A binder for this site on a gene transfer agent (GTA) like protein from Nitrobacteraceae faces a mixed surface. Aromatic rings that favor burial lie beside charged side chains that need water or a partner.

Target sequence: MSAAHTAFFGDAEYTFRLTPALIVELEQKCGPIGLICHRVFNRQFAQSDISETIRLGLIGGGTDPKRAASLIAAYVADRPFAETWPIAAKTLERAWFGAPTHEEAKTT

Starting design, a helical minibinder of 85 residues: SSSSFAIAVLIAMMHSFAQDLDELLSDPEEINRLTLEELEELEYRVDRYYAPSDDIDDPELRESFQERLEYYRRIAEQLREAKQQ

Predicted complex (target, then binder):
């Protein structure tokens, strides 16, 4: 199961999760997931790397797709990258490493 | 070992992680507000970076990251123990 990132974003706390299907959708827009991570973490991202990661992360975290698009328009499209980059980066980091190990150990 | 591309991504992610934690640790009010859940999350992130760091070829960079990760782990453990008392 892909891991989630939870953070305050715009007007509330939201969950960001890139499921396998959403990673495929992200790749259709922005190219291979490995290259997206490379660009984002090296501060060499395209605007769409940030906005699409956040949008698809919101959807995977349970936000309705129309609501997710509205949140991008309100809180990503016209906001400084200092505010938006961290959300995208942490979403990708959680997808890179997967589910929390300490949580799994507690259930065993 | 991981491919050179995957290691390059790891290095970039580790620099970002170190920057975030150094900012957090410079703010005593933020440290005091960390919840037990947030401290568990911090320990998770440190653990997830440590094993792959062995694949970094540059020994000075590898040792620097690993020393930093060990420092962060000690701090997180101390904070968690304090909150559990």
């Amino acid at each position: 199961m892909s891991a989630a990132h939870t953070a305050f974003f715009g007007d509330a706390e939201y969950t960001f999760r890139l499921t396998p299907a959403l990673i495929v959708e992200l790749e259709q827009k922005c190219g291979p997931i490995g290259l997206i991570c490379h660009r984002v973490f090296n501060r060499q991202f395209a605007q769409s790397d940030i906005s699409e990661t956040i949008r698809l992360g919101l959807i995977g975290g349970g936000t309705d797709p129309k609501r997710a698009a509205s949140l991008i328009a309100a809180y990503v499209a016209d906001r400084p990258f200092a505010e938006t980059w961290p959300i995208a980066a942490k979403t990708l980091e959680r997808a890179w490493f997967g589910a929390p190990t300490h949580e799994e150990a507690k259930t065993t | 070992s991981s491919s050179s591309f995957a290691i390059a991504v790891l290095i970039a992610m580790m620099h970002s992680f170190a920057q975030d934690l150094d900012e957090l640790l410079s703010d005593p009010e933020e440290i005091n507000r960390l919840t037990l859940e947030e401290l568990e999350e911090l320990e998770y992130r440190v653990d997830r970076y440590y094993a792959p760091s062995d694949d970094i070829d540059d020994p000075e960079l590898r040792e620097s990251f690993q020393e930093r990760l060990e420092y962060y782990r000690r701090i997180a453990e101390q904070l968690r123990e304090a909150k559990q008392q």

All structures and binding effects here are computed, and none is measured.

The binder's first helix sets F5, V9, A12 and M13 against a target surface that includes H38, F41 and W96. Its third helix brings E41, Y44, R45, R48 and Y49 to target E93, R94, F97 and the following loop. Each step makes replacements in the incumbent, the best design so far. Replaced residues are always the binder's, and the partners they touch are the target's.

## Step 1: S16G, E40L, Y44M

S16 grazes target F41, R43 and W85, and E40 has no steady partner. Y44 lies against target R94 and P100 and hydrogen-bonds to the G98 backbone. The predicted classification for this mutant is strongly affinity-reducing. No reliable pose emerges. Losing the tyrosine ring may contribute, as may a helix-loosening glycine, but the effects cannot be separated.

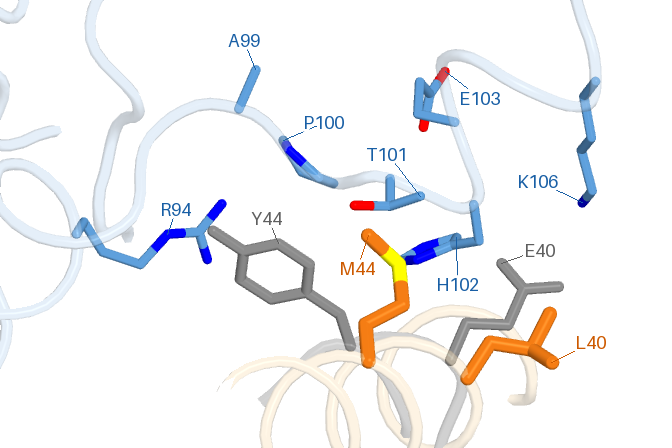
Y44M and E40L overlaid on the earlier pose near target R94, A99 and P100, with old side chains gray, new ones orange and target residues blue. Dashes in these pictures mark polar contacts in a single prediction; the text counts only contacts that most of the models share.

## Step 2: A12I, D20N

A12 rests on target F41, while D20 only brushes K90. Per the model, the pair probably lowers affinity sharply. The binder has no convincing placement. Isoleucine may be too bulky at position 12, though removing a negative charge near a lysine could also matter.

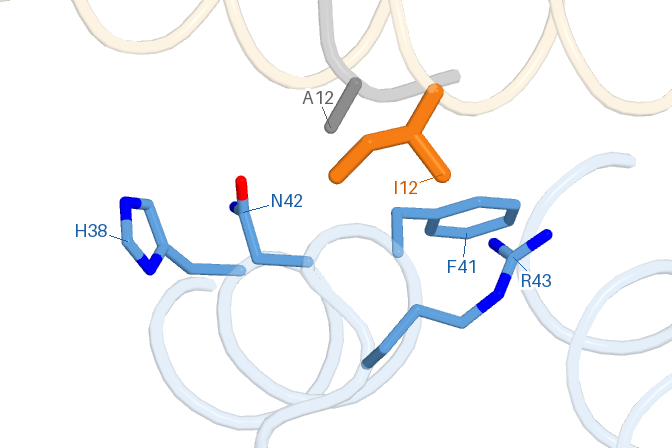
A12I overlaid on the earlier pose, with target H38, F41, N42 and R43.

## Step 3: F5H, V9I, E40Q

F5 covers target G34, L35 and H38, V9 meets H38 and W96, and E40 has no regular contact. In the prediction, these replacements appear to compromise binding. The pose is uncertain. One possible cause is that polar histidine suits this partly greasy patch less well than phenylalanine.

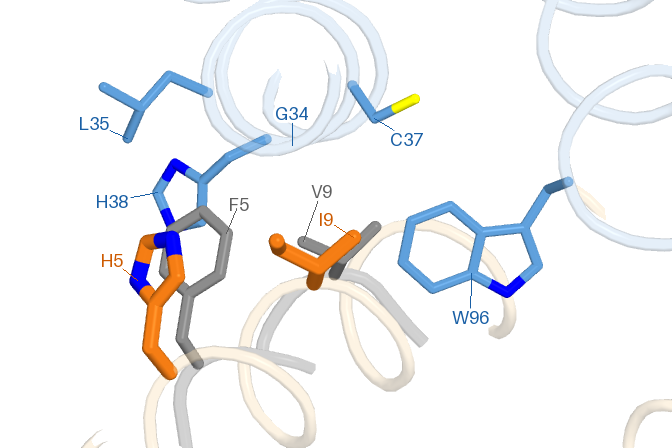
V9I and F5H with target G34, L35, C37, H38 and W96.

## Step 4: A8S, Y44W, R48K

A8 skims target H38. Y44 contacts R94, P100 and the G98 backbone, and R48 lies on F97 and hydrogen-bonds to its backbone. I'd call this set a predicted winner for binding, and it becomes the incumbent.

W44 spreads over target F97, G98, A99 and P100. K48 stays against F97, and S8 still only skims H38. Both backbone hydrogen bonds disappear, so the broader indole ring may more than repay them by covering the loop, although its share is not isolated.

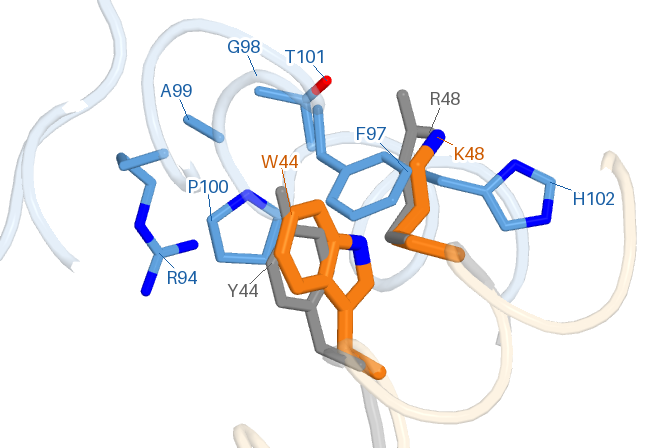
Y44W and R48K with target R94, F97, G98, A99 and P100.

## Step 5: A6L, V9I

A6 just reaches target W96, and V9 now sits against C37, H38 and W96. The computed effect on binding is a probable wash, so the incumbent stays. L6 packs against W96, and I9 trades C37 for G34. Binder R45 also comes near the like-charged target K90, which may offset any packing gain.

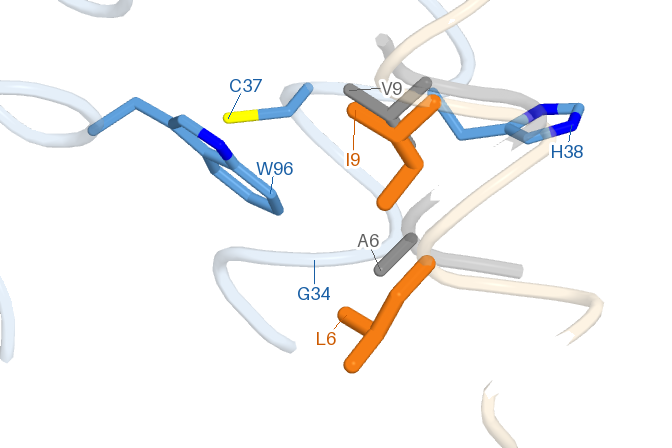
V9I and A6L with target G34, C37, H38 and W96.

## Step 6: V9I, E41D, R80K

V9 contacts target C37, H38 and W96, binder E41 forms a salt bridge with R94, and R80 has no steady partner. This mutant is predicted to be affinity-neutral and is not kept. I9 again swaps C37 for G34, the shorter D41 still reaches R94, and K80 stays uninvolved. These conservative changes seem to preserve the existing chemistry.

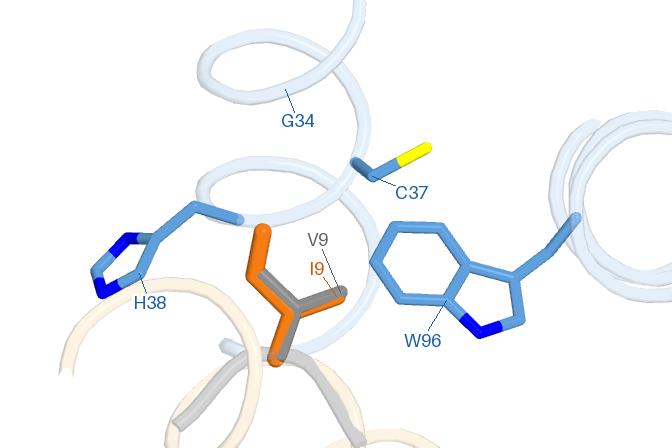
V9I with target G34, C37, H38 and W96.

## Step 7: E40K, E41D, Y49D

E40 lacks a stable contact, E41 pairs with target R94, and Y49 hydrogen-bonds to E93 while resting on E93 and F97. Per the model, the trio probably cuts affinity severely. No dependable pose is found. Since E41D was tolerated in step 6, suspicion falls on the other two, especially Y49D, which removes a ring and puts an acid near target E93.

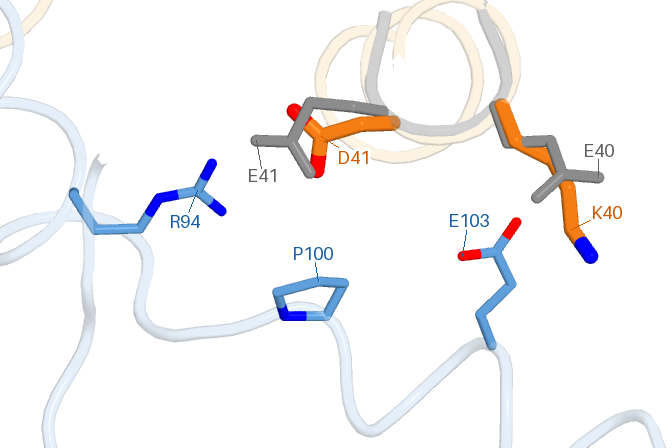
E41D and E40K overlaid on the earlier pose, with target R94, P100 and E103.

## Step 8: F5I

F5 spans target G34, L35 and H38. In this run's prediction, F5I appears neutral, leaving the incumbent in place. I5 touches only G34, while binder A6 settles against W96 and R45 approaches target K90. Position 5 apparently does not require an aromatic ring.

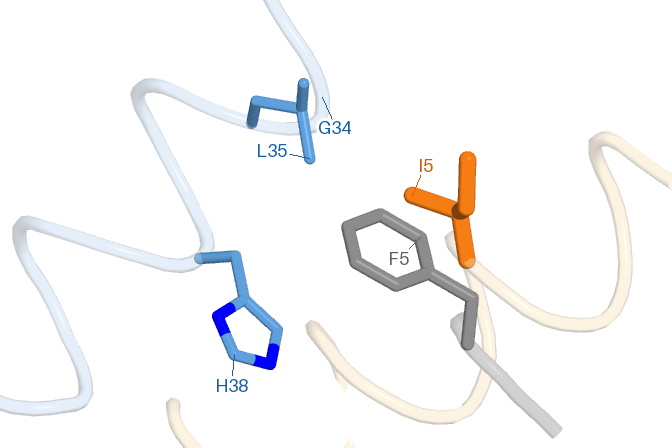
F5I with target G34, L35 and H38.

## Step 9: L10V, E40Q, R45N

L10 lightly touches target F97, E40 has no lasting partner, and R45 makes a salt bridge with E93. I'd call this combination a heavy loser for predicted binding. The complex has no trustworthy pose. Asparagine cannot supply the lost charge pair, and valine favors helices less than leucine does, so either could be responsible.

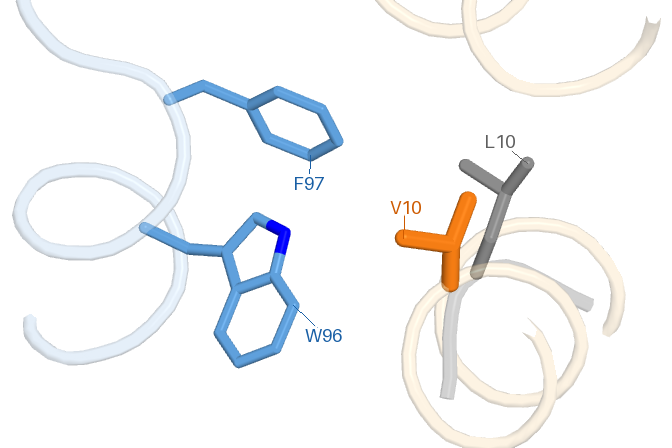
L10V with target W96 and F97.

## Step 10: F5M, S16F, E43Q

F5 lies on target G34, L35 and H38, S16 grazes F41 and W85, and binder E43 has no steady contact. The modelled effect on binding is a probable improvement, and all three carry forward.

F16 packs against target F41, W85, A89 and K90. M5 retains L35 and H38, and Q43 remains without a partner. The likeliest contributor is the new ring filling a largely hydrophobic space that serine left open, though it is never tested alone.

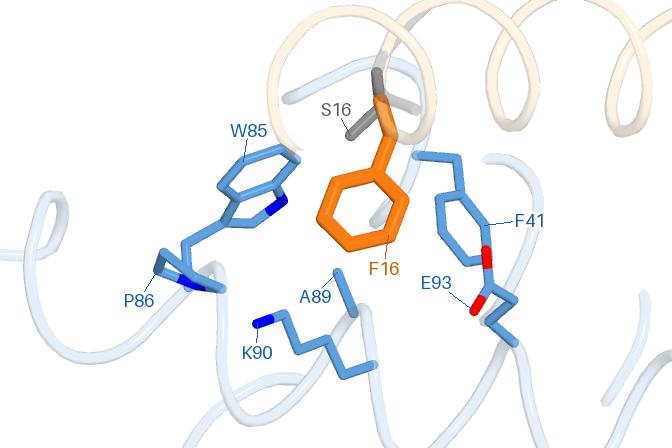
S16F with target F41, W85, P86, A89, K90 and E93.

## Step 11: A12G

A12 presses against target F41 and N42. The mutant is classed as affinity-enhancing in the prediction and becomes the incumbent. G12 makes only faint contact with those residues, while binder F16 gains contact with E93. Glycine usually costs helix stability, but removing the methyl group may let this helix seat better. That would also fit the setback with isoleucine in step 2.

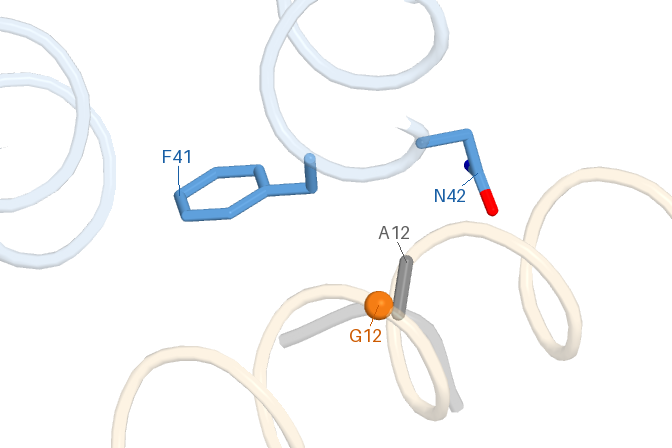
A12G with target F41 and N42.

## Step 12: E41L, K48R, Y49F

Binder E41 pairs with target R94, K48 rests on F97, and Y49 contacts F97 and hydrogen-bonds to E93. Per the model, these replacements probably reduce affinity a great deal.

L41 touches P100 but gives up the salt bridge. R48 and F49 stay on F97, but F49 loses E93, as does binder F16. Binder R45 shifts from near target K90 to near the equally positive R94, and D20 gains a salt bridge with K90. The loss of two polar anchors plausibly outweighs that gain.

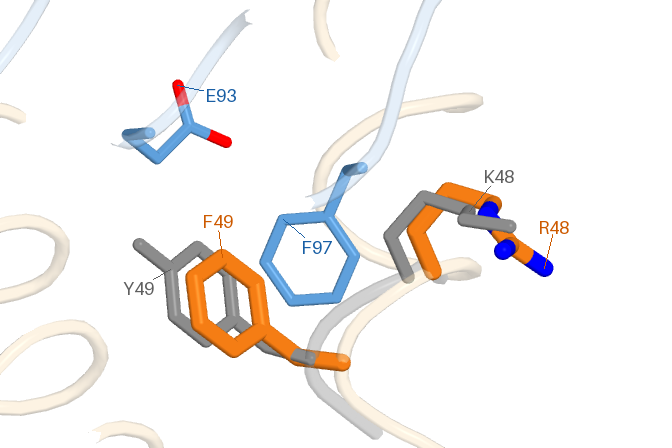
Y49F and K48R with target E93 and F97.

## Step 13: A18I

A18 makes no steady contact with the target. By the run's prediction, A18I appears neutral for binding, and it is set aside. I18 also finds no partner, which probably explains the result, although binder M5 picks up target G34 and A6 picks up W96.

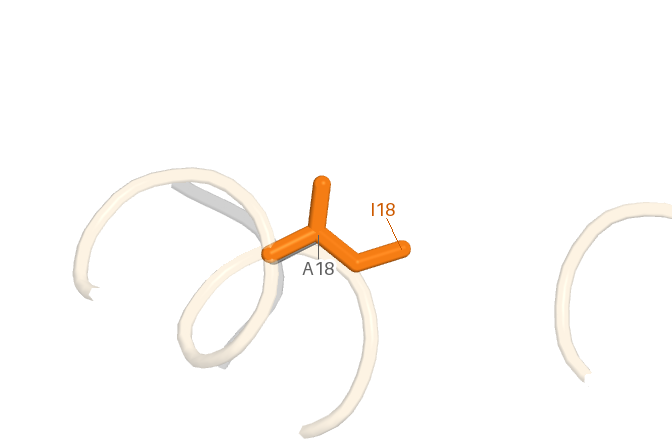
A18I, with no target residue close enough to be drawn.

## Step 14: G12E, F17Q, E41K

G12 sits lightly by target F41 and N42, F17 brushes E93, and binder E41 pairs with R94. I'd call this set a major loser for modelled binding. No credible pose results. Glutamate may crowd position 12, and lysine would turn attraction to R94 into repulsion. The part played by F17Q is unknown.

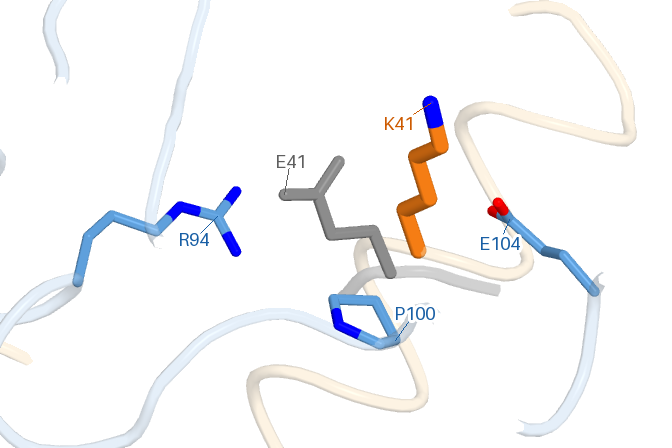
E41K overlaid on the earlier pose, with target R94, P100 and E104.

## Step 15: F16W, E41D, D47A

F16 contacts target F41, W85, P86, A89, K90 and E93. Binder E41 bridges to R94, and D47 has no regular partner. For predicted binding this is a probable wash, and the incumbent holds. W16 keeps all those contacts except P86, D41 keeps the bridge, and A47 stays uninvolved. The larger ring seems to fit without adding anything.

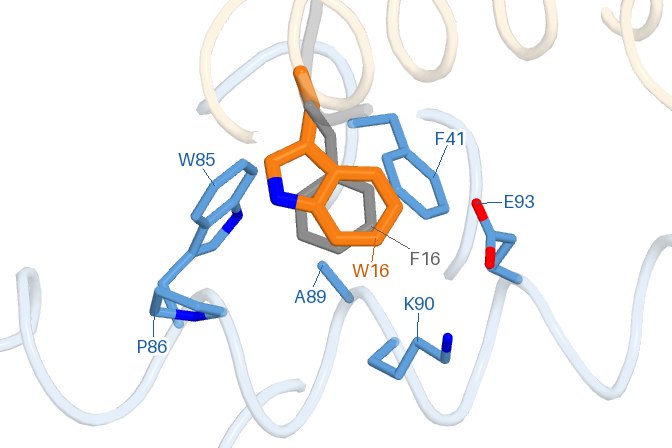
F16W with target F41, W85, P86, A89, K90 and E93.

## Step 16: V9A, F17M, Q19M

V9 nestles against target C37, H38 and W96, F17 grazes E93, and Q19 hydrogen-bonds to R43. The computed classification is strongly affinity-reducing. The binder's placement becomes unreliable. Alanine may leave a gap beside W96, and methionine cannot replace glutamine's hydrogen bond. Changing F17 might also disturb the binder's own packing.

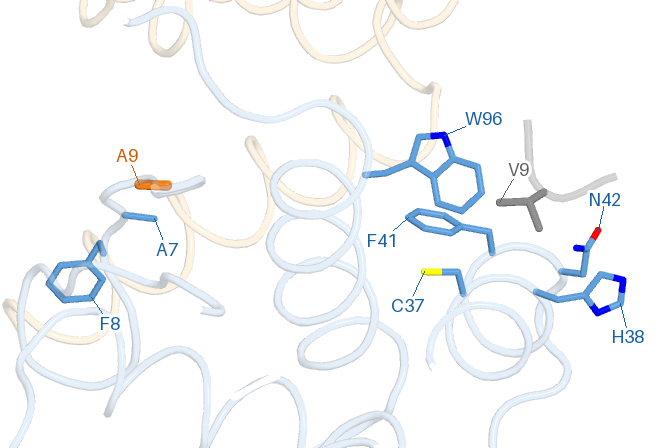
V9A overlaid on the earlier pose, with target C37, H38, F41, N42 and W96.

## Step 17: Y49H

Y49 hydrogen-bonds to target E93 and packs against E93 and F97. Per the model, Y49H probably lowers affinity by a wide margin. Yet H49 keeps the same contacts, and binder D20 gains a salt bridge with K90, so the contacts do not explain the drop. Perhaps tyrosine's size and hydroxyl are needed together, which would also fit the results with aspartate and phenylalanine.

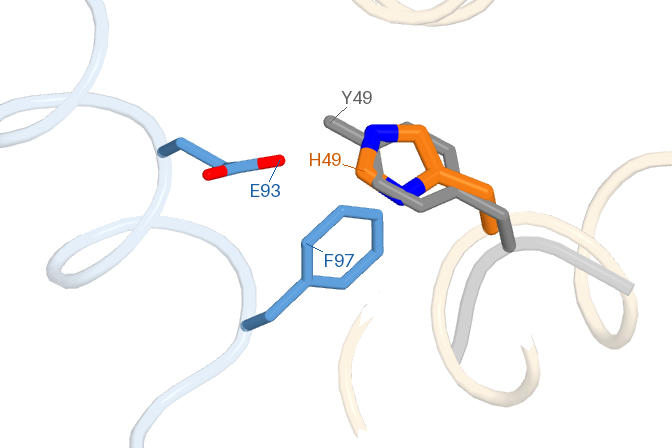
Y49H with target E93 and F97.

## Step 18: V9I, D20E

V9 contacts target C37, H38 and W96, while D20 has no steady partner. In the prediction, the pair appears to boost binding, and both are kept. I9 holds the same partners, and E20 forms a salt bridge with target K90.

V9I brought no gain in earlier combinations, so glutamate's longer reach is the likelier cause. Still, D20 made this bridge in two much poorer variants, so the bridge alone is no guarantee.

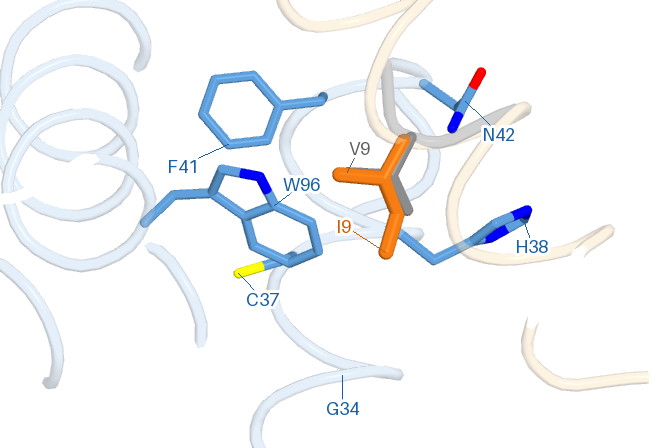
V9I with target G34, C37, H38, F41, N42 and W96.

## What this target wants

The best design comes from step 18 and carries F5M, A8S, V9I, A12G, S16F, D20E, E43Q, Y44W and R48K. It is predicted to bind far better than the start, with a confidently modelled interface.

Final design: SSSSMAISILIGMMHFFAQELDELLSDPEEINRLTLEELEELQWRVDKYYAPSDDIDDPELRESFQERLEYYRRIAEQLREAKQQ

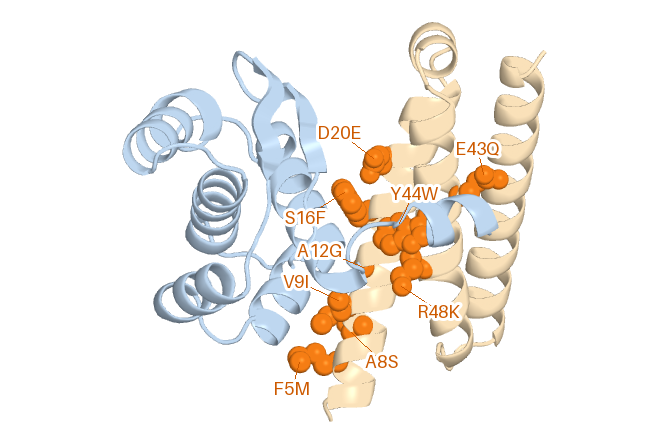
The final complex, with the target pale blue, the binder pale orange and side chains that differ from the start as orange spheres.

On the binder's first helix, the predictions favor a nonpolar side chain at position 5, valine or isoleucine at 9 against target H38 and W96, and glycine at 12. They favor an aromatic ring at 16, beside target F41 and W85. M13, never varied, lies among target F41, E93, W96 and F97. In the final model, S8 hydrogen-bonds to target H38 and N42, Q19 hydrogen-bonds to R43, and E20 pairs with K90.

On the third helix, they favor tryptophan at 44 over the target's loop, with K48 and Y49 against F97. An acid at 41 suits target R94, and arginine at 45 suits E93 despite the nearby K90.

The clearest thing to avoid is replacing Y49, since even histidine alone brings a large predicted loss. Bulk at 12, alanine at 9 and removal of the charge pairs at 41 or 45 also look unfavorable, though that evidence comes only from combined replacements.